Substitutions in an antibody Fv against a Pseudomonas EthD family reductase

The target, an EthD family reductase from Pseudomonas: MYQIIVLYGVPTDSEAFDQYYKDVHIPLVQKMPHLKSFSVSEGPITIIGGGGPYYRIALLGYEDLKSLEDSQYSSEGMKASMDAANFATGGMTALVMEVKDSLQ

The starting Fv, with heavy (HC) and light (LC) variable domains: VH: EVQLVESGAEVKKPGSSVKVSCKASGDTSEHKYISWVRQAPGQGLEWMGGIIINLDLANYAQKFQGRVTITADESTSTAYMELSSLRSEDTAVYYCARAELIKPPYGFMYYVMDVWGQGTTVTVSS VL: QSALTQPASVSGSLGQSVTISCTGSSSDIGSNQYFSWYQQHPGKAPNLMIYDTNRASGVSNRFSGSKSGNTASLTISGLQAEDEADYYCSSVSNTFNYVFGGGTKLTVL

Predicted complex (target, then binder):
């Protein structure tokens, strides 16, 4: 299992971010091929111990690295990535990792 | 060999628009990204935006959002940059640059601006 | 005003080495941003020298790039008269946006 975790910093206009993200960005991400899961944080994000604030977190799940790469390099994936410049005024960090269920 | 040929110099009045073309030849890359960079007299380089020609996907620097429109014609391998509501501060040399898309094994794609056009001088004066 | 800070000028003697720095804020140089270096001679278009830590095709091995934290460095060893030019760093964001530094004039003494 592979995940992309997207961390958005606090935007210059929270209401504009929320409207654009919901109406434009989420639909673009939903068109990306090979997604197994797509989750977005709701409400305030608390950083235990403090630190730089995050405004929104998205989690994109894939079956394997090839599915992740094929999705990211698709025209839909390129469009979604380029669209972040239209709303992510507080910056964006993306993390890619393999994940394993460790509760077993 | 990749070559970029830009359209000729232009003299414009304040409040008008200018549209600069950039014809790419010899580029065999899968995704042909053309970037637009300007340079005012005695000043540094300033990125304006770019387009992936074959996907018709454009992005823009925040400073120019709402004033710049970047388009492409895949059949002629030509990109266009149109800047509206011109001011004297828009007097500059406008470069196009071809960017090769780098796909690292782990990490995001990024562009390398490895071929540049000759530049188009745009003068905004009354 | 650029989000990438370069010195306005640097100088070095023929045969010496010089290093040009490029420093961004954390918001401009966040994770996965890639630095590049461009050389520009007067009246000419810019020319790519370094992308990330790699030399562009045809670029002399006298040119090298490195980074540490949010600072990138261009080092030119064995300075030659033809190295006298303006040098620009750039970074690319996770959204494919480019930002250029203000440029550094290199003078070869």
């Amino acid at each position: 299992m592979y995940q992309i975790i997207v961390l958005y910093g606090v935007p210059t206009d929270s209401e504009a971010f929320d409207q654009y993200y919901k109406d434009v960005h989420i639909p673009l991400v939903q068109k990306m091929p090979h997604l197994k899961s797509f989750s977005v944080s709701e409400g305030p994000i608390t950083i235990i111990g403090g630190g730089g604030p995050y405004y929104r977190i998205a989690l994109l799940g894939y079956e394997d690295l090839k599915s992740l790469e094929d999705s990211q390099y698709s025209s839909e994936g390129m469009k979604a990535s380029m669209d972040a410049a239209n709303f992510a005024t507080g910056g964006m960090t993306a993390l890619v990792m393999e994940v394993k269920d460790s509760l077993q | 060999e990749v070559q970029l040929v830009e359209s000729g110099a232009e003299v414009k009045k304040p409040g008008s628009s200018v549209k600069v073309s950039c014809k790419a030849s010899g580029d065999t890359s899968e995704h042909k990204y053309i970037s637009w960079v300007r340079q005012a007299p005695g000043q540094g380089l300033e990125w304006m935006g770019g387009i992936i020609i074959n996907l018709d996907l454009a992005n823009y620097a925040q400073k120019f959002q709402g004033r710049v429109t970047i388009t492409a014609d895949e059949s002629t391998s030509t990109a266009y940059m149109e800047l509206s509501s011109l001011r004297s501060e828009d007097t500059a040399v406008y470069y196009c640059a071809r960017a090769e898309l780098i796909k690292p094994p782990y990490g995001f794609m990024y562009y390398v601006m490895d071929v540049w056009g000759q530049g188009t001088t745009v003068t905004v004066s009354s | 005003q650029s989000a990438l800070t370069q010195p306005a000028s640097v100088s070095g003697s023929l045969g010496q080495s010089v290093t040009i720095s490029c420093t961004g804020s954390s918001s401009d140089i966040g994770s996965n941003q890639y630095f590049s270096w461009y050389q520009q001679h007067p009246g000419k278009a810019p020319n790519l020298m370094i992308y990330d830590t790699n030399r562009a095709s045809g670029v002399s091995n006298r040119f090298s790039g490195s980074k540490s934290g949010n600072t990138a460095s261009l080092t030119i060893s064995g300075l030659q008269a033809e190295d006298e030019a303006d040098y620009y760093c750039s970074s690319v964001s996770n959204t494919f946006n480019y930002v250029f530094g203000g440029g550094t004039k290199l003078t070869v003494l």

The starting site is a largely helical surface that includes target Tyr73, Met78, Ser81, Met82 and Ala85, together with the strand residue Met92 and nearby Ala94. Binder residues carry HC or LC, and numbered residues without a chain label belong to the target. Numbering runs sequentially along each chain and follows no antibody scheme. All structures, and all verdicts on binding, are computed rather than measured.

Trial 1. The starting design is the first running best, and its HC Ile52 rests against Met82. How does HC I52M look for binding?

Result: Unremarkable, with predicted binding unchanged. The new methionine also meets Met82, so one flexible hydrophobic side chain appears able to stand in for the branched one.

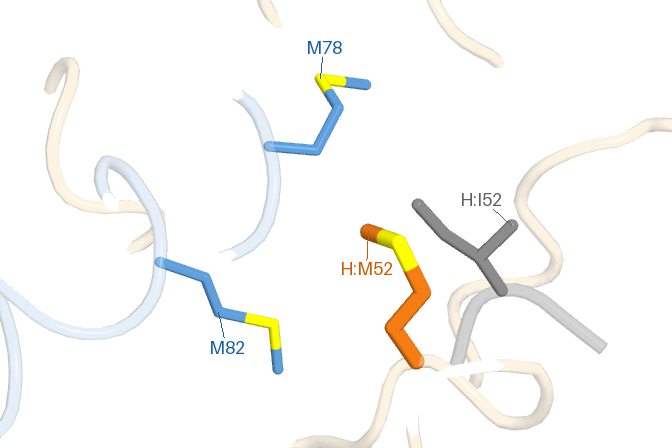
HC I52M beside target Met78 and Met82, with the old side chain gray, the new one orange and target residues blue. Dashes in these pictures mark polar contacts in a single prediction; the text counts only contacts that most of the models share.

Trial 2. HC Phe108 touches Ala94, HC Met109 lies against Tyr73 and Met78, and LC Phe96 covers Ser81 and Met82. Is the HC F108Y + HC M109F + LC F96A variant a stronger binder than the running best?

Result: No, it is predicted to be equivalent. HC Tyr108 keeps Ala94, while HC Phe109 meets Tyr73 and Ser81 without Met78. LC Ala96 sits against Ala84 and Ala85, and LC Thr95 loses Ala85. Gains and losses may cancel.

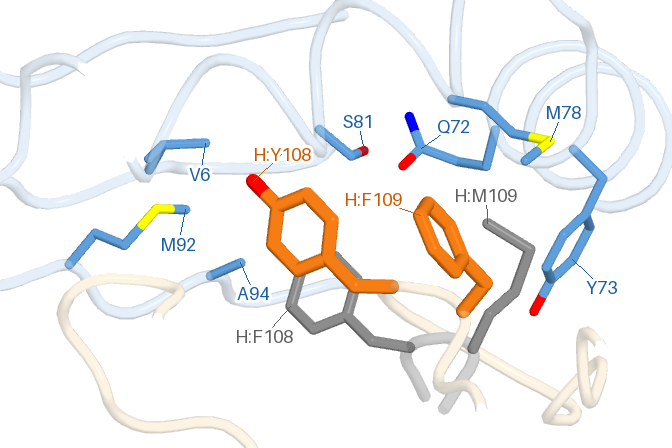
HC F108Y + HC M109F among target residues including Tyr73, Met78, Ser81 and Ala94.

Trial 3. HC Ile52 contacts Met82, and HC Phe108 contacts Ala94. Compare the HC I52F + HC F108R variant with the running best: which binds the target more tightly?

Result: The running best does, by prediction. The variant cannot be placed reliably on the target, so its contacts are unknown. A rigid ring might crowd Met82, but its effect cannot be separated from that of the arginine.

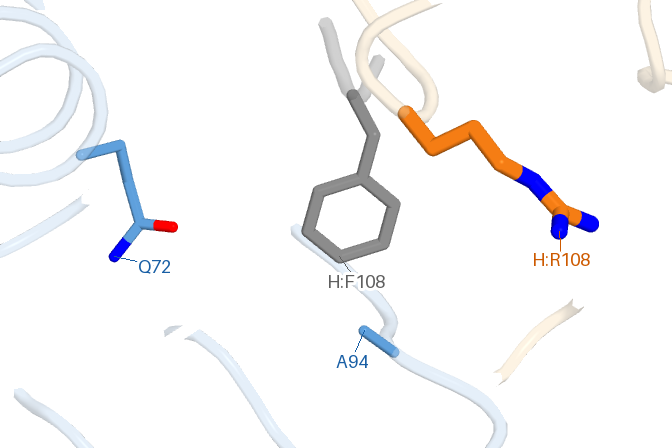
HC F108R with target Gln72 and Ala94.

Trial 4. HC Leu57 leans on Lys79 and Met82, while LC Asn94 touches Met92 and hydrogen-bonds to its backbone. Does the HC L57A + LC N94R variant bind less or more avidly than the running best?

Result: About equally avidly, as modelled. HC Ala57 only grazes its former partners. LC Arg94 hydrogen-bonds to Gln72 and lies along Met92 and Ala94. LC Ile29 gains contact and a backbone hydrogen bond with Thr93, while LC Phe96 leaves Ser81. The new light-chain contacts may offset the lost packing.

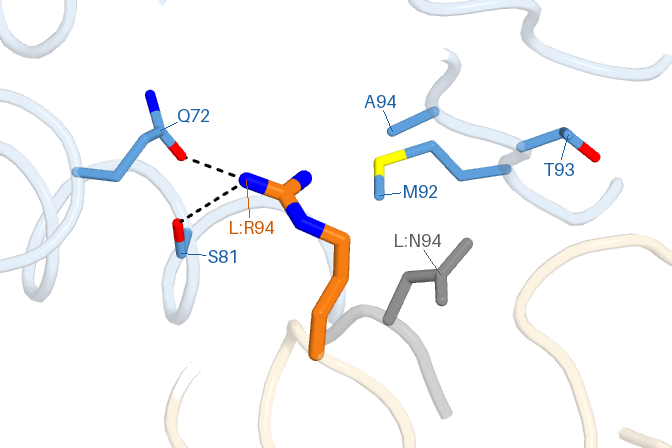
LC N94R with target Gln72, Ser81, Met92, Thr93 and Ala94.

Trial 5. HC Leu55 touches Ser75, HC Ala58 just brushes Met82, and HC Asn59 rests on Met82. Briefly: HC L55I + HC A58L + HC N59D and binding?

Result: The combination is predicted to impair it. No dependable bound arrangement emerges to explain why. Altered branching, added bulk or a negative charge beside the nonpolar Met82 could each contribute.

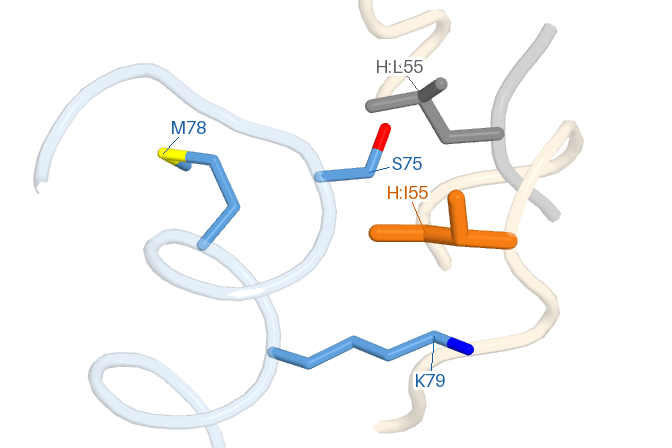
HC L55I with target Ser75, Met78 and Lys79.

Trial 6. HC Asn59 sits against Met82. How does HC N59Y look for binding?

Result: Unremarkable, with computed binding about the same. The tyrosine keeps Met82, but the Fv shifts on the target. HC Phe108 reaches Met92, HC Tyr111 reaches Met82 and LC Phe96 reaches Ala84, while LC Thr95 gives up Ala84, Ala85 and Met92. The larger ring seems to redistribute packing without a net benefit.

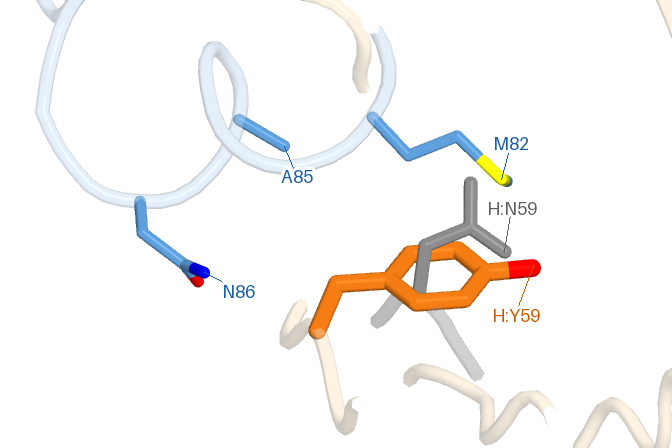
HC N59Y with target Met82, Ala85 and Asn86.

Trial 7. HC Phe108 lies against Ala94. Is the HC F108W variant a stronger binder than the running best?

Result: No, equivalent in the prediction. The tryptophan leaves Ala94 and only skims Gln72. That this costs so little suggests the Ala94 contact is dispensable.

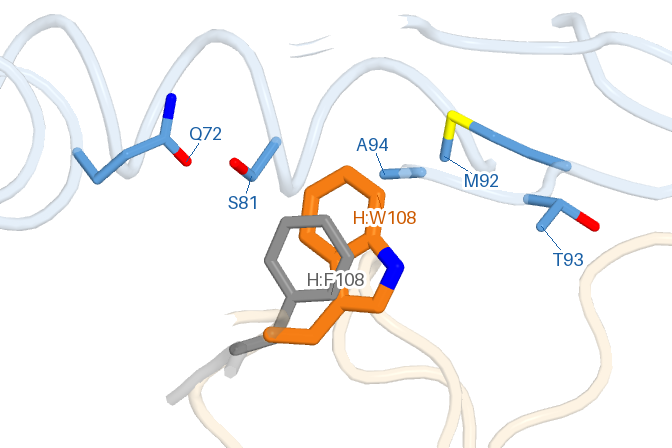
HC F108W with target Gln72, Ser81, Met92, Thr93 and Ala94.

Trial 8. LC Ser31 has no consistent partner on the target. Compare the LC S31Y variant with the running best: which binds more tightly?

Result: Neither; their predicted binding looks equivalent. The tyrosine finds no lasting contact either, although HC Ile52 picks up Met78 elsewhere. Extra aromatic surface probably offers little where it does not engage the target.

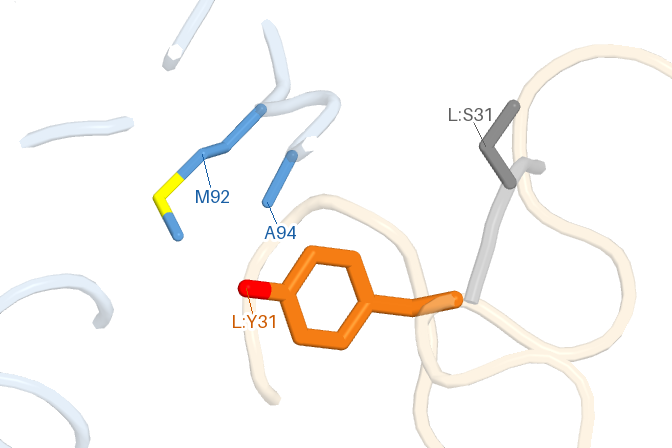
LC S31Y near target Met92 and Ala94, with the old binder laid onto the new pose.

Trial 9. HC Leu55 contacts Ser75, and HC Ala58 scarcely reaches Met82. Would you expect the HC L55Q + HC A58W variant to bind less or more avidly than the running best?

Result: Less avidly, according to the prediction. Its position on the target is too uncertain for contacts to be read. A polar amide in place of leucine, or a bulky indole in place of alanine, might unsettle CDR-H2, but neither is tested alone.

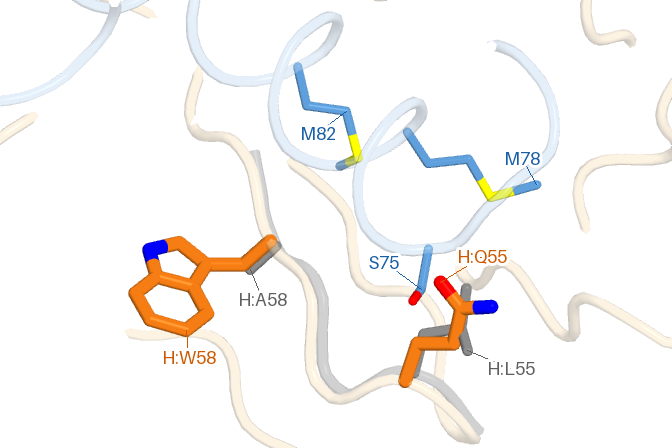
HC L55Q + HC A58W near target Ser75, Met78 and Met82, with the variant laid onto the earlier design's pose.

Trial 10. HC Met109, in CDR-H3, lies against Tyr73 and Met78. Briefly: HC M109F and binding?

Result: It improves predicted binding and is carried forward into the running best. The phenylalanine keeps both partners and adds Ser81. HC Leu101 also reaches Met78, while LC Thr95 loses Ala85. A broad, rigid ring plausibly suits this tyrosine and methionine surface better than a flexible chain. In trial 2 the same ring lacks the Met78 contact, so its companion substitutions there may mask the benefit.

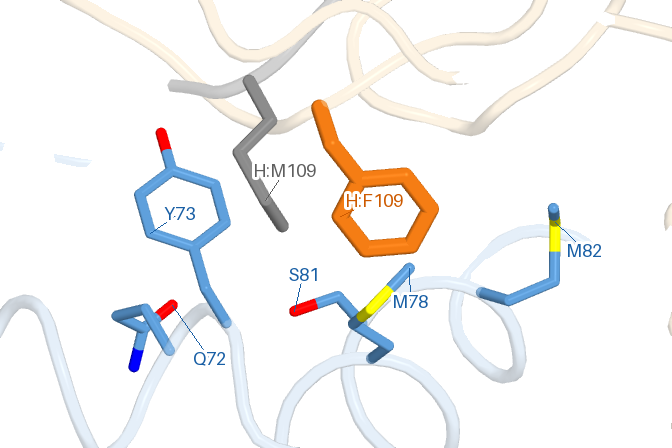
HC M109F with target Gln72, Tyr73, Met78, Ser81 and Met82.

Trial 11. In the new running best, HC Ala58 lightly brushes Asn86. How does HC A58R look for binding?

Result: Unremarkable, with no real change predicted. The arginine makes only glancing contact with Met82. A long side chain apparently fits here, so size at this position is not enough to explain trials 5 and 9.

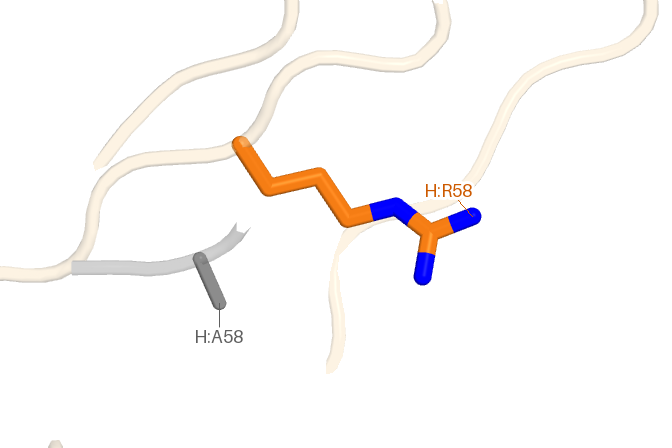
HC A58R, with no target residue close enough to be drawn.

Trial 12. HC Asn59 now touches Met82 and Ala85, HC Phe108 touches Met92 and Ala94, and LC Phe96 covers Ser81 and Met82. Is the HC N59Y + HC F108Y + LC F96V variant a stronger binder than the running best?

Result: No, it is predicted to be weaker. HC Tyr59 keeps the same partners, HC Tyr108 trades its packing for a hydrogen bond to Ser81, and LC Val96 moves to Ala84, Ala85 and Met92. HC Gln62 gains Thr89, but HC His31 loses Ser75 and HC Phe109 loses Met78. Thinner aromatic cover over Met78 and Met82 may be the cost, though no single substitution can be blamed.

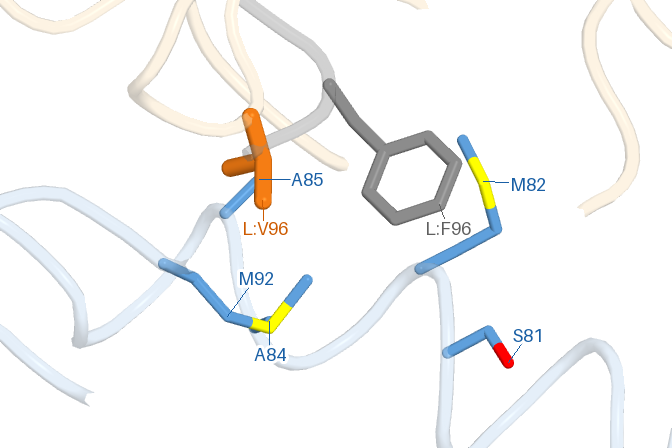
LC F96V with target Ser81, Met82, Ala84, Ala85 and Met92.

Trial 13. LC Asn94 rests on Met92. Compare the LC N94F variant with the running best: which binds more tightly?

Result: Neither; they are modelled as equivalent. The ring keeps Met92 and adds Ser81 and Ala94. HC Lys103 forms a salt bridge with Glu69 and HC Phe108 meets Gln72, but HC Phe109 and LC Phe96 both lose Ser81. The new ring may partly take over surface that its neighbours already cover.

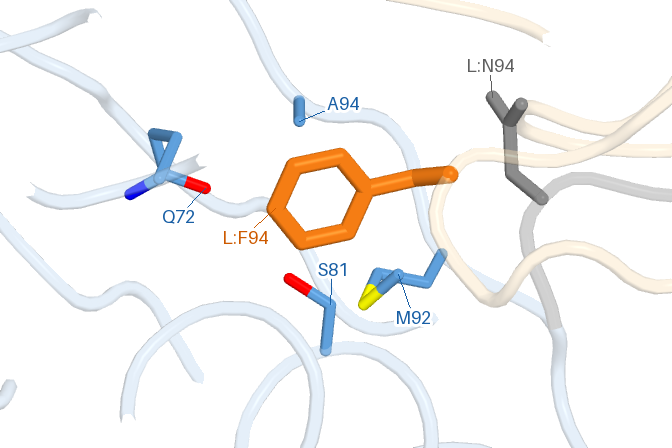
LC N94F with target Gln72, Ser81, Met92 and Ala94.

Trial 14. HC Glu30 grazes Ser75, HC Leu55 leans on Lys79, and HC Tyr111 only skims Met78 and Met82. Does the HC E30R + HC L55W + HC Y111F variant bind less or more avidly than the running best?

Result: Equally avidly, by prediction. HC Arg30 has no stable partner, HC Trp55 spreads over Ser75, Met78 and Lys79, and HC Phe111 settles on Met78 and Met82. LC Thr95 gains a backbone-to-backbone hydrogen bond with Ala85, while HC His31 loses Ser75 and HC Leu57 loses Met82. Those losses may balance the added packing.

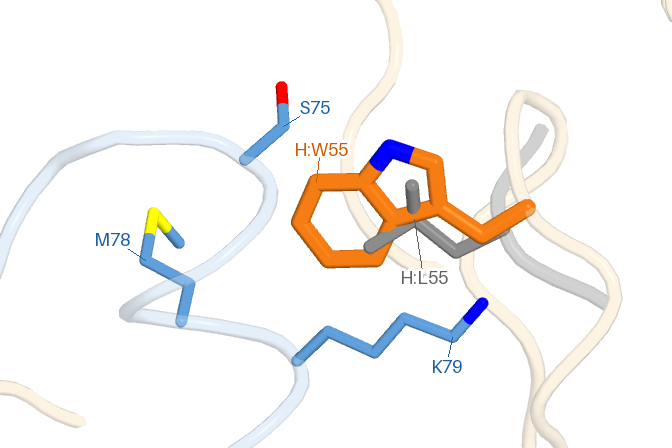
HC L55W with target Ser75, Met78 and Lys79.

Trial 15. HC Pro104 hydrogen-bonds through its backbone to Tyr73, and LC Asn97 makes no sustained target contact. Briefly: HC P104K + LC N97L and binding?

Result: The pair greatly improves predicted binding, and both join the running best. HC Lys104 keeps the bond to Tyr73, and LC Leu97 reaches Ala85. New backbone hydrogen bonds run from HC Leu55 to Lys79 and from HC Tyr106 to Glu69, and HC Tyr106 also meets Val96. Removing proline's constraint may let CDR-H3 settle more closely, and replacing the polar asparagine may suit the surface near Ala85. Their shares of the gain are unknown.

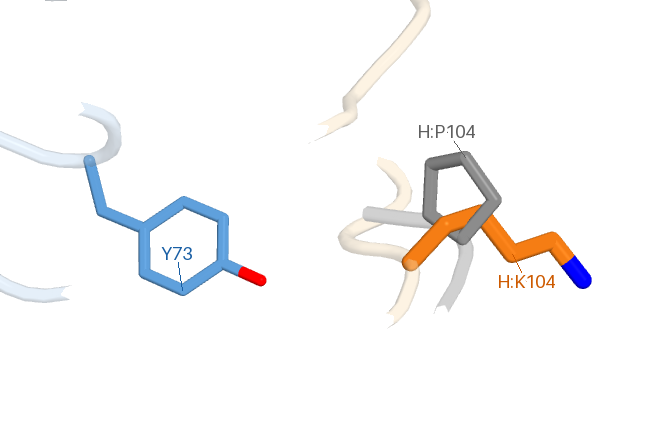
HC P104K with target Tyr73.

Trial 16. LC Asn94 touches Met92 and hydrogen-bonds to its backbone, while LC Phe96 covers Ser81 and Met82. How does LC N94I + LC F96M look for binding?

Result: Unremarkable, with expected binding unchanged. LC Ile94 keeps Met92 without the hydrogen bond, LC Met96 keeps only Met82, and LC Thr95 gains Met92. Backbone bonds from HC Leu55 to Lys79 and from HC Ala58 to Asn86 disappear, as does the contact of HC Phe109 with Met82. The contacts do not explain why these losses cost so little.

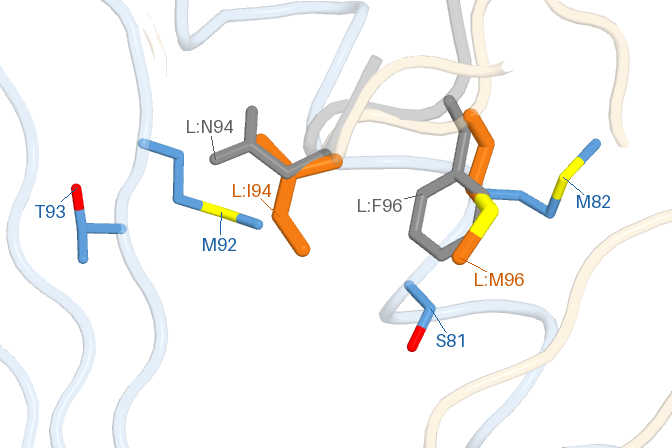
LC N94I + LC F96M with target Ser81, Met82, Met92 and Thr93.

Trial 17. HC Ile52 rests on Met82, HC Phe108 now just brushes Tyr73, and LC Leu97 touches Ala85. Is the HC I52A + HC F108K + LC L97G variant a stronger binder than the running best?

Result: Yes, it is predicted to be stronger, and all three substitutions are carried forward. HC Ala52 has no regular partner, HC Lys108 grazes Tyr73 and LC Gly97 grazes Ala85. The gains lie elsewhere: HC Asn59 hydrogen-bonds to the backbone of Met82, the HC Tyr60 backbone bonds to Asn86, and HC Gln62 meets Thr89. Smaller side chains may let CDR-H2 and the adjoining framework approach more closely, though the credit belongs to the set.

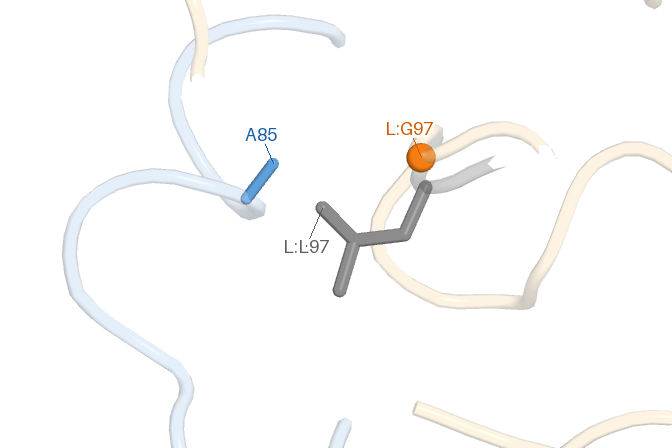
LC L97G with target Ala85.

Trial 18. HC Gly107 hydrogen-bonds through its backbone to Tyr73. Compare the HC G107N variant with the running best: which binds more tightly?

Result: The running best does, by a large predicted margin. The asparagine touches and hydrogen-bonds to Gln72, but the bond to Tyr73 is gone. HC Tyr106 loses Leu65 and its backbone bond to Glu69, and HC Tyr111 loses Met82. Glycine probably allows a close fit or a loop shape that asparagine disturbs.

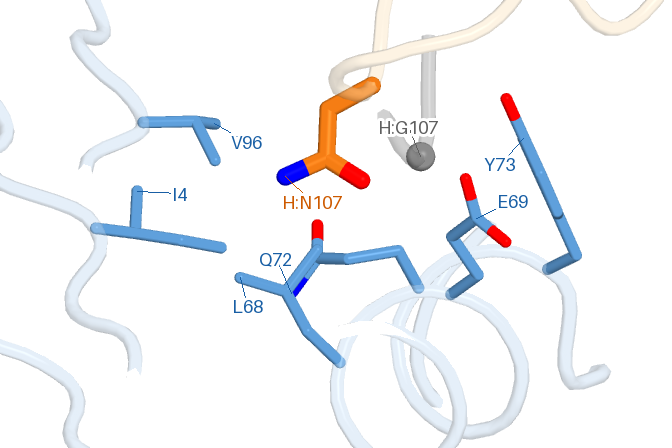
HC G107N among target residues including Leu68, Glu69, Gln72 and Tyr73.

The overall best is the trial 17 design, which is predicted to bind far better than the start. It differs from the start by HC I52A + HC P104K + HC F108K + HC M109F + LC N97G.

Its sequence: VH: EVQLVESGAEVKKPGSSVKVSCKASGDTSEHKYISWVRQAPGQGLEWMGGIAINLDLANYAQKFQGRVTITADESTSTAYMELSSLRSEDTAVYYCARAELIKKPYGKFYYVMDVWGQGTTVTVSS VL: QSALTQPASVSGSLGQSVTISCTGSSSDIGSNQYFSWYQQHPGKAPNLMIYDTNRASGVSNRFSGSKSGNTASLTISGLQAEDEADYYCSSVSNTFGYVFGGGTKLTVL

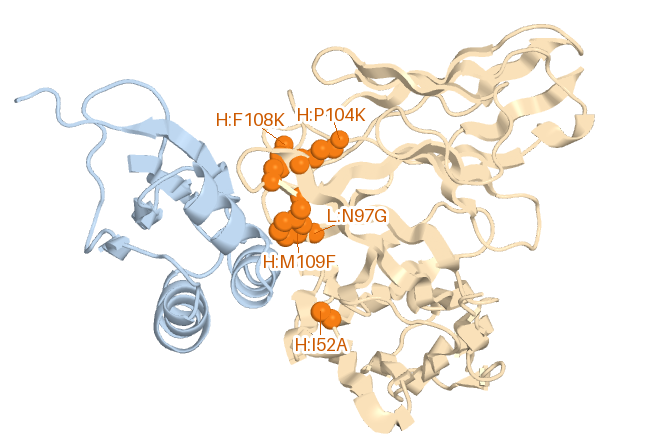
The whole final complex, with the target pale blue, the binder pale orange and the side chains that differ from the start as orange spheres.

Against this target, the predictions favor hydrophobic and aromatic cover over the helical residues Met78 and Met82. HC His31, HC Leu101 and HC Phe109 meet Met78, while HC Tyr33, HC Tyr111 and LC Phe96 meet Met82. Phenylalanine at HC 109 is the only gain traced to a single substitution. LC 96 seems to need a sizeable nonpolar side chain to reach Met82, since phenylalanine and methionine do so while alanine and valine do not.

Around that core, the predictions favor a close backbone fit. HC Lys104 and HC Gly107 bond through their backbones to Tyr73, and HC Tyr106 does so to Glu69 while resting on Leu65 and Val96. The stretch from HC Leu55 to HC Tyr60 hydrogen-bonds to Lys79, Met82 and Asn86, and LC Thr95 pairs its backbone with that of Ala85. Small residues at HC 52 and LC 97 and lysines at HC 104 and HC 108 belong to the favored design, although each is supported only in combination.

The clearest thing to avoid is replacing HC Gly107 with asparagine. Combined changes at HC 55 and HC 58 also fare poorly, as does phenylalanine at HC 52 paired with arginine at HC 108. Simply enlarging LC 31, LC 94, HC 58, HC 59 or HC 108 brings no predicted gain, so a new contact is best weighed against what its neighbours lose.